Minibinder changes against a bacterial NADH:ubiquinone oxidoreductase intermediate-associated protein 30 domain-containing protein

This site posed a problem of mixed chemistry: exposed aromatic and aliphatic side chains lay among lysines and arginines, so a binder had to cover greasy surface while accommodating positive charge. The target was a bacterial NADH:ubiquinone oxidoreductase intermediate-associated protein 30 domain-containing protein, and the binder a 63-residue minibinder. All structures and binding outcomes here are predictions, with no measurements behind them.

Target sequence: MGTPARGSTSMTRQHHPLHHDPTEANAHWRSADDRVMGGVSVGEIKPQIIENTACTCLSGRVSLDNRGGFIQMKWPFESPFDASAYTGVFLDAWGNEETYNVHLRTHQLWLPWQSFRHSFNTNPAWQRFYLPFDEFTPHKTQAKLNLSRLKTLAIVAIGRAFTAEVCIKQLGFYTD

Starting binder: QSLAEELEKNDEKFREFAEAYEREVAEQEKSGEASPFFYGDPPKTKEEYLKMLRKLEKNNLFK

The predicted pose of the binder on its target:
Amino acid sequence: MGTPARGSTSMTRQHHPLHHDPTEANAHWRSADDRVMGGVSVGEIKPQIIENTACTCLSGRVSLDNRGGFIQMKWPFESPFDASAYTGVFLDAWGNEETYNVHLRTHQLWLPWQSFRHSFNTNPAWQRFYLPFDEFTPHKTQAKLNLSRLKTLAIVAIGRAFTAEVCIKQLGFYTD
Amino acid sequence: QSLAEELEKNDEKFREFAEAYEREVAEQEKSGEASPFFYGDPPKTKEEYLKMLRKLEKNNLFK
């Protein structure tokens, strides 16, 4: 029996969702794609019901034409967000078996192309992903991930031509 | 205060941004890797850079 060992409550994983209400979450997500820079990728976010579960979905076509290649849905934090007490990001995701990324940006990153990134592979079944902060890799920056000043979290379809379909029913942070 | 507004008021910071931008364009050309920020001809003047940044901000790319 592969039951995880239990010690004190400090060894139990705890979850801290960013939202409790799917309607609130749908209103908070913001979309962006590479059309702002002249790309031709077309992305859309909208509420959906997947397997009887309310969620927000990012869908569309990522195209590499015109040096583009992304669509995203972004969760901006209203003020610098201090995540230093948490172990990492958790998300419940459903998707079309493609690979997606979580991008984190901090207030210390001043260039638009900088981020900290972690990938995840979707399935057409709800799955919870745990992405430890120490597994995020810097992109185009030598800065270390400053957890005390998170600016945005984004779900990103990027880097190759493909049809994106990824849905999120819960997003937040966890502690071990 | 937006990055475009900051760079408009600070020539030294603007030069740092432009140099960083030029390095990224050169790296993208060398690697062929897709990037959401480097399309078409690069900006050549400060005004062209600021126009690009205001467009990025307007479309929620980094604000």

Each trial altered the best design so far, called the template. Its changes were carried forward only if the variant became the new template.

Trial 1. The mutant L3A/L56M/N60Y was classified as affinity-reducing in prediction. In the template, L3 in helix 1 had rested on target W110, L56 in helix 3 on target M37, and the loop residue N60 had made a backbone hydrogen bond to target K74. The variant could not be placed reliably, leaving the cause unresolved.

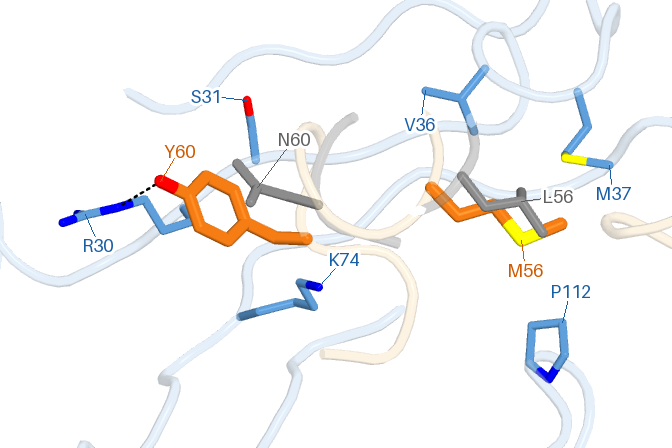
N60Y and L56M near target R30, V36, M37 and K74, with old side chains gray, new ones orange and target residues blue. Each close-up shows one of several predicted models, with close polar atoms joined by dashes; some don't hold up in repeat predictions, and the text doesn't count them.

Trial 2. For L53A/F62L, predicted affinity diminished versus the template. Shortening L53 in helix 3 removed only a glancing contact with target P112. In the tail, L62 kept the phenylalanine's packing on P112 and backbone bond to target K151, but not the bond to target R105. Binder Q28 reached target R67, while binder F17 left target W113, suggesting a shift beyond the changed positions.

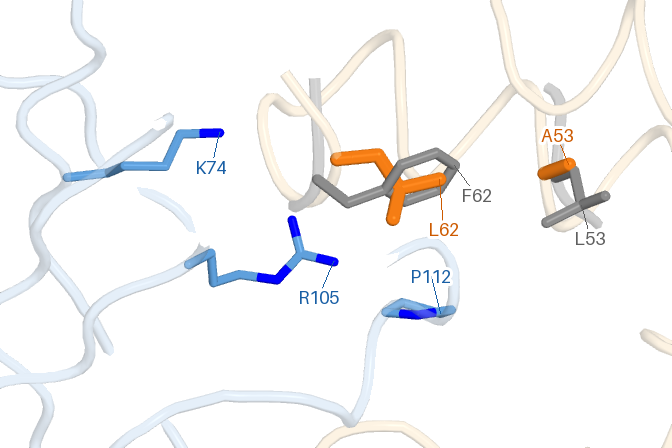
F62L and L53A with target K74, R105 and P112.

Trial 3. With P36M/Y39M on the binder, predicted binding went up, and this became the template. In the central loop, P36 had touched only target F70; methionine also reached target H103, V156 and I158. M39 gave up the tyrosine's packing on target M37, G38 and N66, and binder M52 and K55 also lost packing. The long, flexible M36 plausibly outweighed these losses by covering a largely hydrophobic patch, although it was not tested alone.

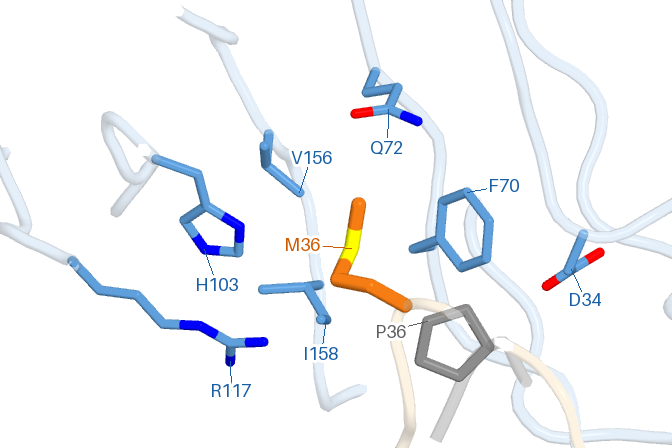
P36M with target F70, H103, V156 and I158.

Trial 4. When introduced into the template, E29V/A34G/F38L/N59H impaired predicted binding. Valine in helix 2 ended the salt bridge from E29 to target R67. In the loop, G34 traded packing on target G69 for a backbone bond with target G159, and L38 settled against R67. H59 stayed on target V36, while binder M36 slipped off target V156. The new contacts may not have repaid the lost charge pair.

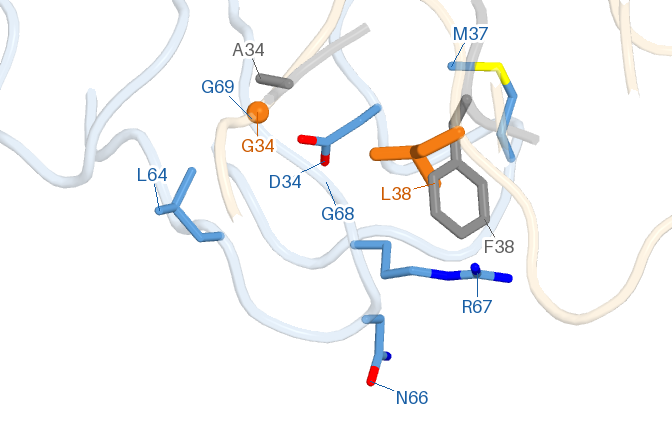
F38L and A34G with target M37, N66, R67 and G69.

Trial 5. Applied to the template, F17I/E29V was predicted to be strongly detrimental, and no dependable pose emerged. F17 in helix 2 had spanned target W110, L111, P112 and W113, a surface that a smaller, branched isoleucine probably could not cover as well. The salt bridge from E29 to target R67 was removed at the same time.

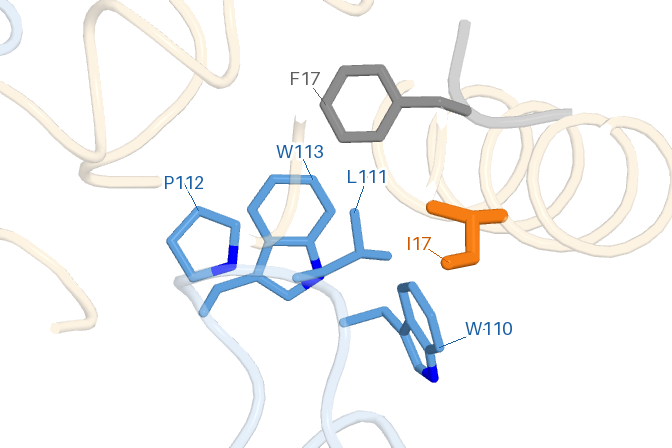
F17I with target W110, L111, P112 and W113.

Trial 6. The mutant S35W/F62L/K63W was predicted to be strongly affinity-reducing. Like the serine before it, W35 in the loop only grazed the target. L62 stayed on target P112, but its backbone bond moved from target R105 to K74. The terminal W63 packed on target R105 and K151, which the lysine had not. Binder L61 gained target A32 and binder L3 lost P112. These exchanges did not explain so large a decline.

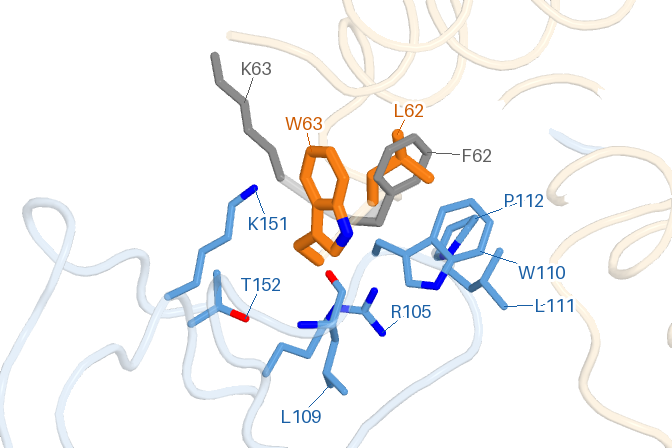
K63W and F62L with target R105, P112 and K151, the old binder laid onto the new pose.

Trial 7. The predicted affinity of A20L/K63E fell below the template's. A20 in helix 2 had fitted against target L111 and W113; leucine contacted W110 and L111 instead. E63 formed no salt bridge with the nearby target lysines. Binder M52 regained target M37, but L3 and M36 lost target P112 and H103, respectively. The extra bulk at position 20 may have nudged the helix.

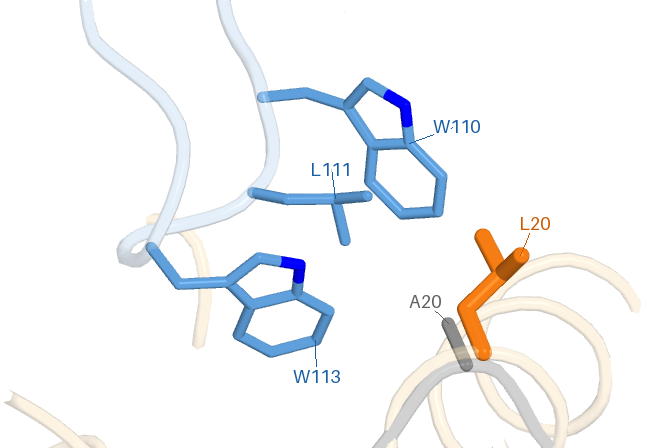
A20L with target W110, L111 and W113.

Trial 8. With F17L/E27R/F38W/N60H on the binder, predicted binding went sharply down, and the model found no convincing placement. Helix 2 again lost the F17 ring, and arginine replaced E27, a salt-bridge partner of target K140. Either could have mattered, as could enlarging the lightly engaged loop residue F38 or replacing N60 beside target K74.

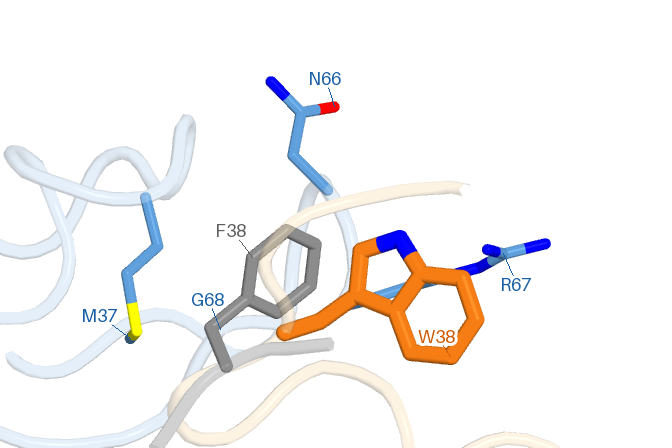
F38W with target M37, N66 and R67, the variant laid onto the earlier design's pose.

Trial 9. Introducing L3Y/E24R/E29R greatly impaired predicted binding. The helix 2 glutamates E24 and E29 had paired with target K140 and R67, respectively. The arginines kept some packing but put positive charge beside positive charge, a likely source of the penalty. Y3 moved from target P112 to W110, hydrogen bonding to its backbone, while binder F17 lost W110 and binder F62 its bond to target R105.

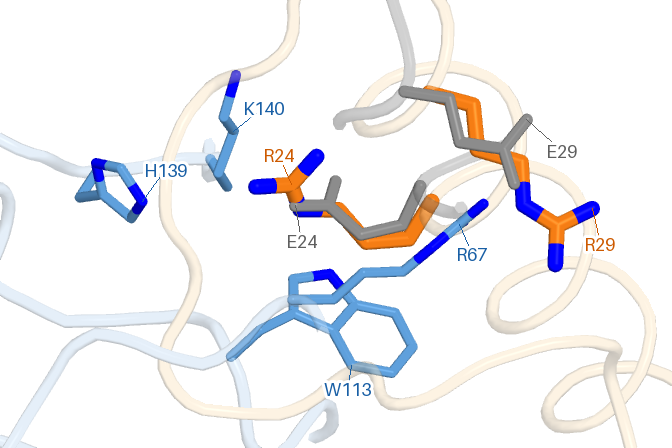
E24R and E29R with target R67, W113 and K140.

Trial 10. F38V/K46R/F62I/K63N was predicted to be detrimental to binding. V38 and N63 remained marginal contacts, and position 46 in helix 3 had no lasting contact with either side chain. I62 kept target P112 but lost the backbone bond to target R105, while binder K55 regained packing on target V36. These modest differences offered no clear explanation.

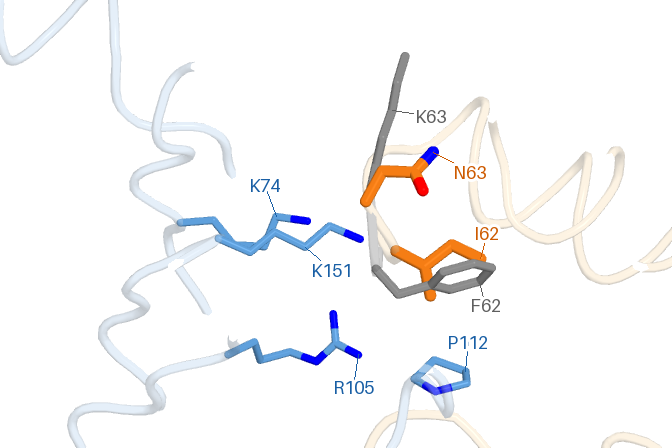
F62I and K63N with target K74, R105, P112 and K151.

Trial 11. The mutant L3P/E24L/L56T was classed as strongly affinity-reducing in prediction, with no trustworthy pose. Leucine could not reproduce the salt bridge from E24 to target K140. Proline may also have disturbed helix 1, and threonine offered less hydrophobic surface where L56 had covered target V36 and M37.

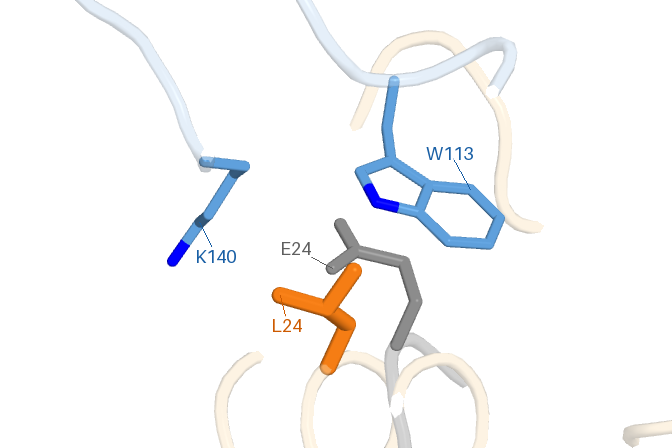
E24L with target W113 and K140.

Trial 12. For L3V/E29D/S35K, predicted affinity diminished greatly, and the binding position was uncertain. Valine shortened the side chain that had met target P112. Aspartate kept the charge of E29 but may have lacked the reach to target R67. In the loop, a long cation replaced a serine that had just brushed target F70 and W113.

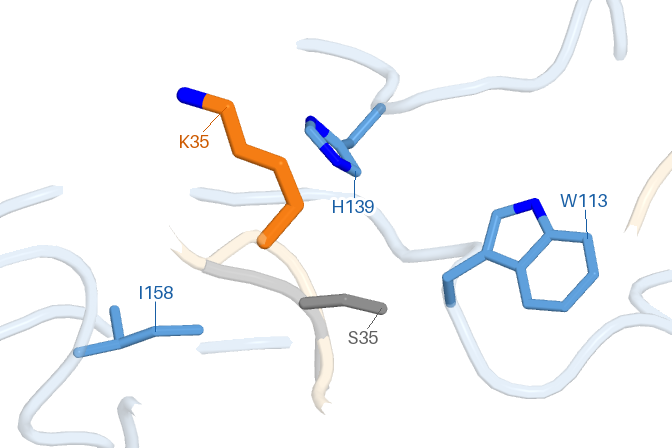
S35K with target W113, H139 and I158.

Trial 13. With K13I/E16K/D41W on the binder, predicted binding went down. K13 and E16 in helix 2 had both lain against target W110, presumably through their aliphatic stems, and their replacements only skimmed it. In the loop, W41 packed on target R67 where aspartate had formed a salt bridge. Both the thinner cover and the missing charge could have contributed.

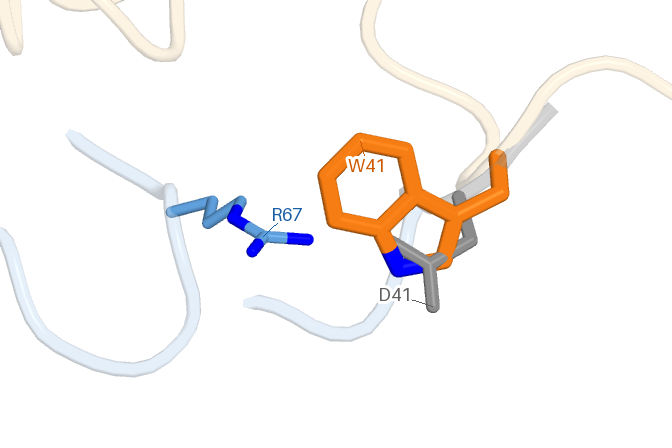
D41W with target R67.

Trial 14. When introduced, K13V/E24W severely impaired predicted binding and left no reliable pose. Valine offered less reach toward target W110 than lysine had. Tryptophan brought bulk beside target W113 but, like the earlier replacements of E24, no negative charge for target K140.

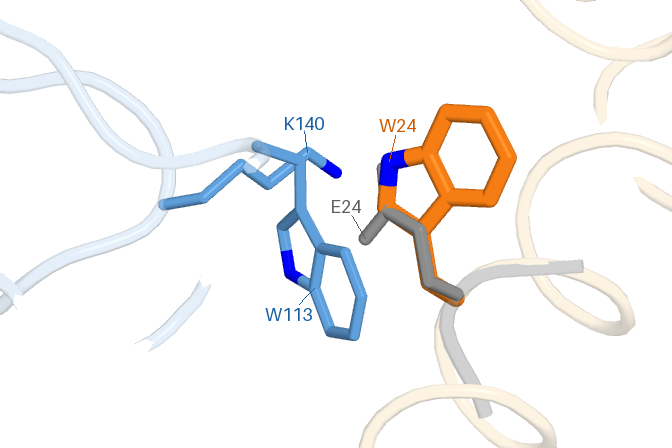
E24W with target W113 and K140, the variant laid onto the earlier design's pose.

Trial 15. Applied to the template, E24T/M36Y was predicted to be strongly detrimental, again without a settled pose. Threonine removed the same salt bridge to target K140. A rigid tyrosine may also have fitted poorly where M36 had lain among target F70, H103, V156 and I158, but the two effects could not be separated.

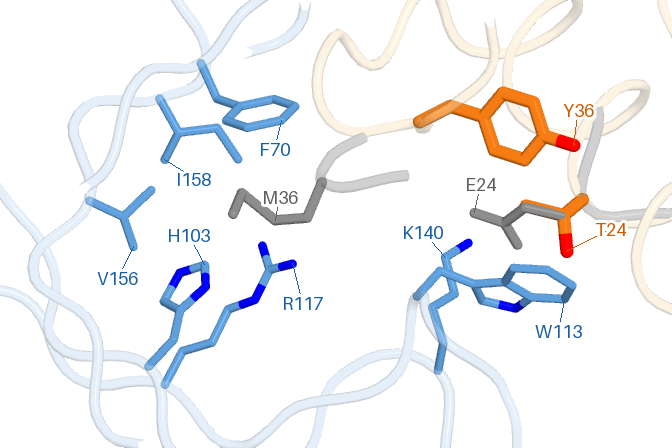
M36Y and E24T with target F70, H103, W113, K140, V156 and I158, the variant laid onto the earlier design's pose.

Trial 16. The mutant G40Y/L56F/F62I was predicted to be affinity-enhancing and became the template. In the loop, G40 had only grazed target R67; tyrosine packed on target G38, N66 and R67 and made a backbone-to-backbone bond with target M37. F56 kept target V36 and M37 covered, and I62 held target P112 without the R105 bond. Binder K55 and N60 gained packing on target V36 and R30, respectively, while binder M36 lost target H103. Y40's added contacts seemed the likeliest benefit, though no variant isolated them.

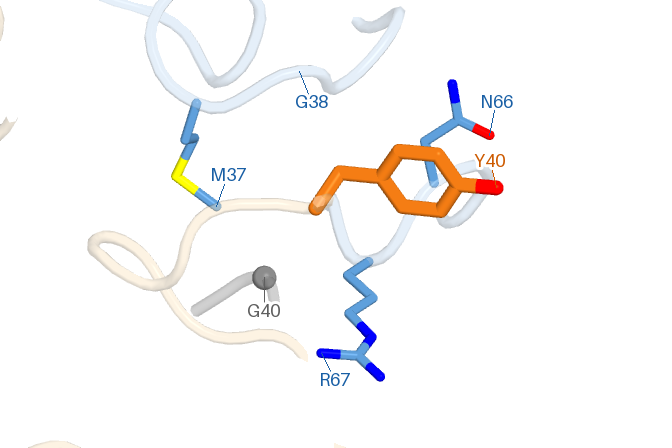
G40Y with target M37, G38, N66 and R67.

Trial 17. The predicted affinity of K13D/E29R/F37Y/L61F dropped far below the template's. D13 left target W110, and R29 again faced target R67 with like charge. In the loop, Y37 traded target P112 for M37 and F70. In the tail, F61 added target M37 and a backbone bond to target K74. Binder F38 moved from target W113 to M37, N66 and R67, while binder Y40 lost its M37 bond and N66 contact. Repulsion and a rearranged loop plausibly outweighed the new packing.

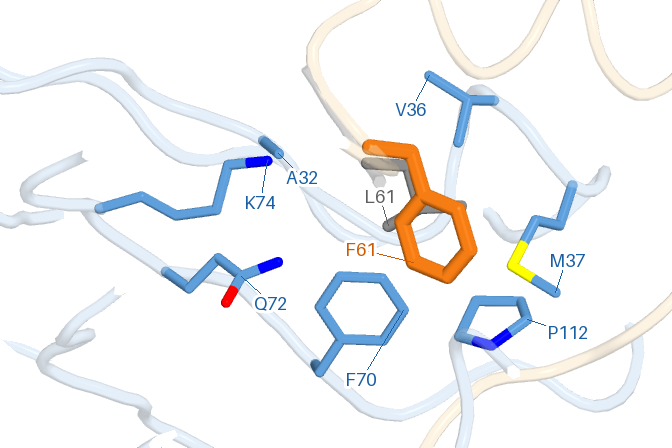
L61F with target V36, M37, F70 and K74.

Trial 18. With F37A/F38V/L61I/K63N on the binder, predicted binding went up, making this the template. A37 still met target P112 and W113 without a ring, whereas V38 left W113. I61 kept target V36 and F70, adding M37 and a backbone bond to K74; N63 stayed peripheral. Binder Q28, A34 and M36 gained target R67, I158 and H103, respectively, against lost packing by binder L3, E24 and Y40. Smaller side chains may have let the loop settle closer. F38V and K63N had also appeared in trial 10, so their worth could not be judged apart from their companions.

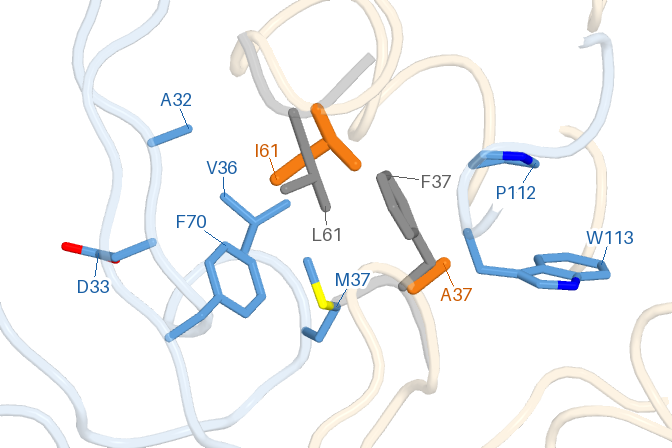
L61I and F37A with target V36, M37, F70, P112 and W113.

The trial 18 design was the best overall, with a confidently modelled interface and far better predicted binding than the start. It carried P36M/F37A/F38V/Y39M/G40Y/L56F/L61I/F62I/K63N.

Final binder: QSLAEELEKNDEKFREFAEAYEREVAEQEKSGEASMAVMYDPPKTKEEYLKMLRKFEKNNIIN

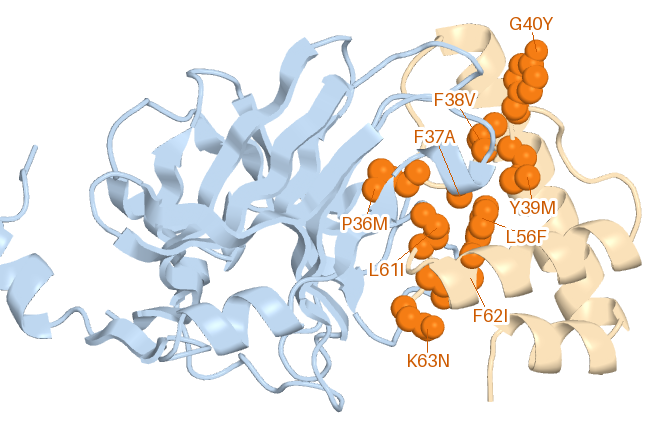
The final complex, with the target pale blue, the binder pale orange and side chains that differ from the start as orange spheres.

Since every trial combined changes, single-position preferences remain inferences. The predictions favored keeping helix 2 against target W110 through W113, with aromatic F17, small A20 and long side chains at 13 and 16, and with L3 from helix 1 alongside. They also favored acids facing the target's cations: E24 and E27 at target K140, and E29 and D41 at target R67.

In the binder's central loop, the favored combination was flexible M36 on target F70, H103 and I158, small residues at 37 and 38, and Y40 beside target M37, G38 and N66. Toward the end of the chain, it was hydrophobic F56 and I61 over target V36 and M37, I62 on target P112, and backbone bonds to target K74. The predictions weighed against shrinking F17, neutralizing or reversing the helix 2 acids, and giving up a salt bridge for extra packing.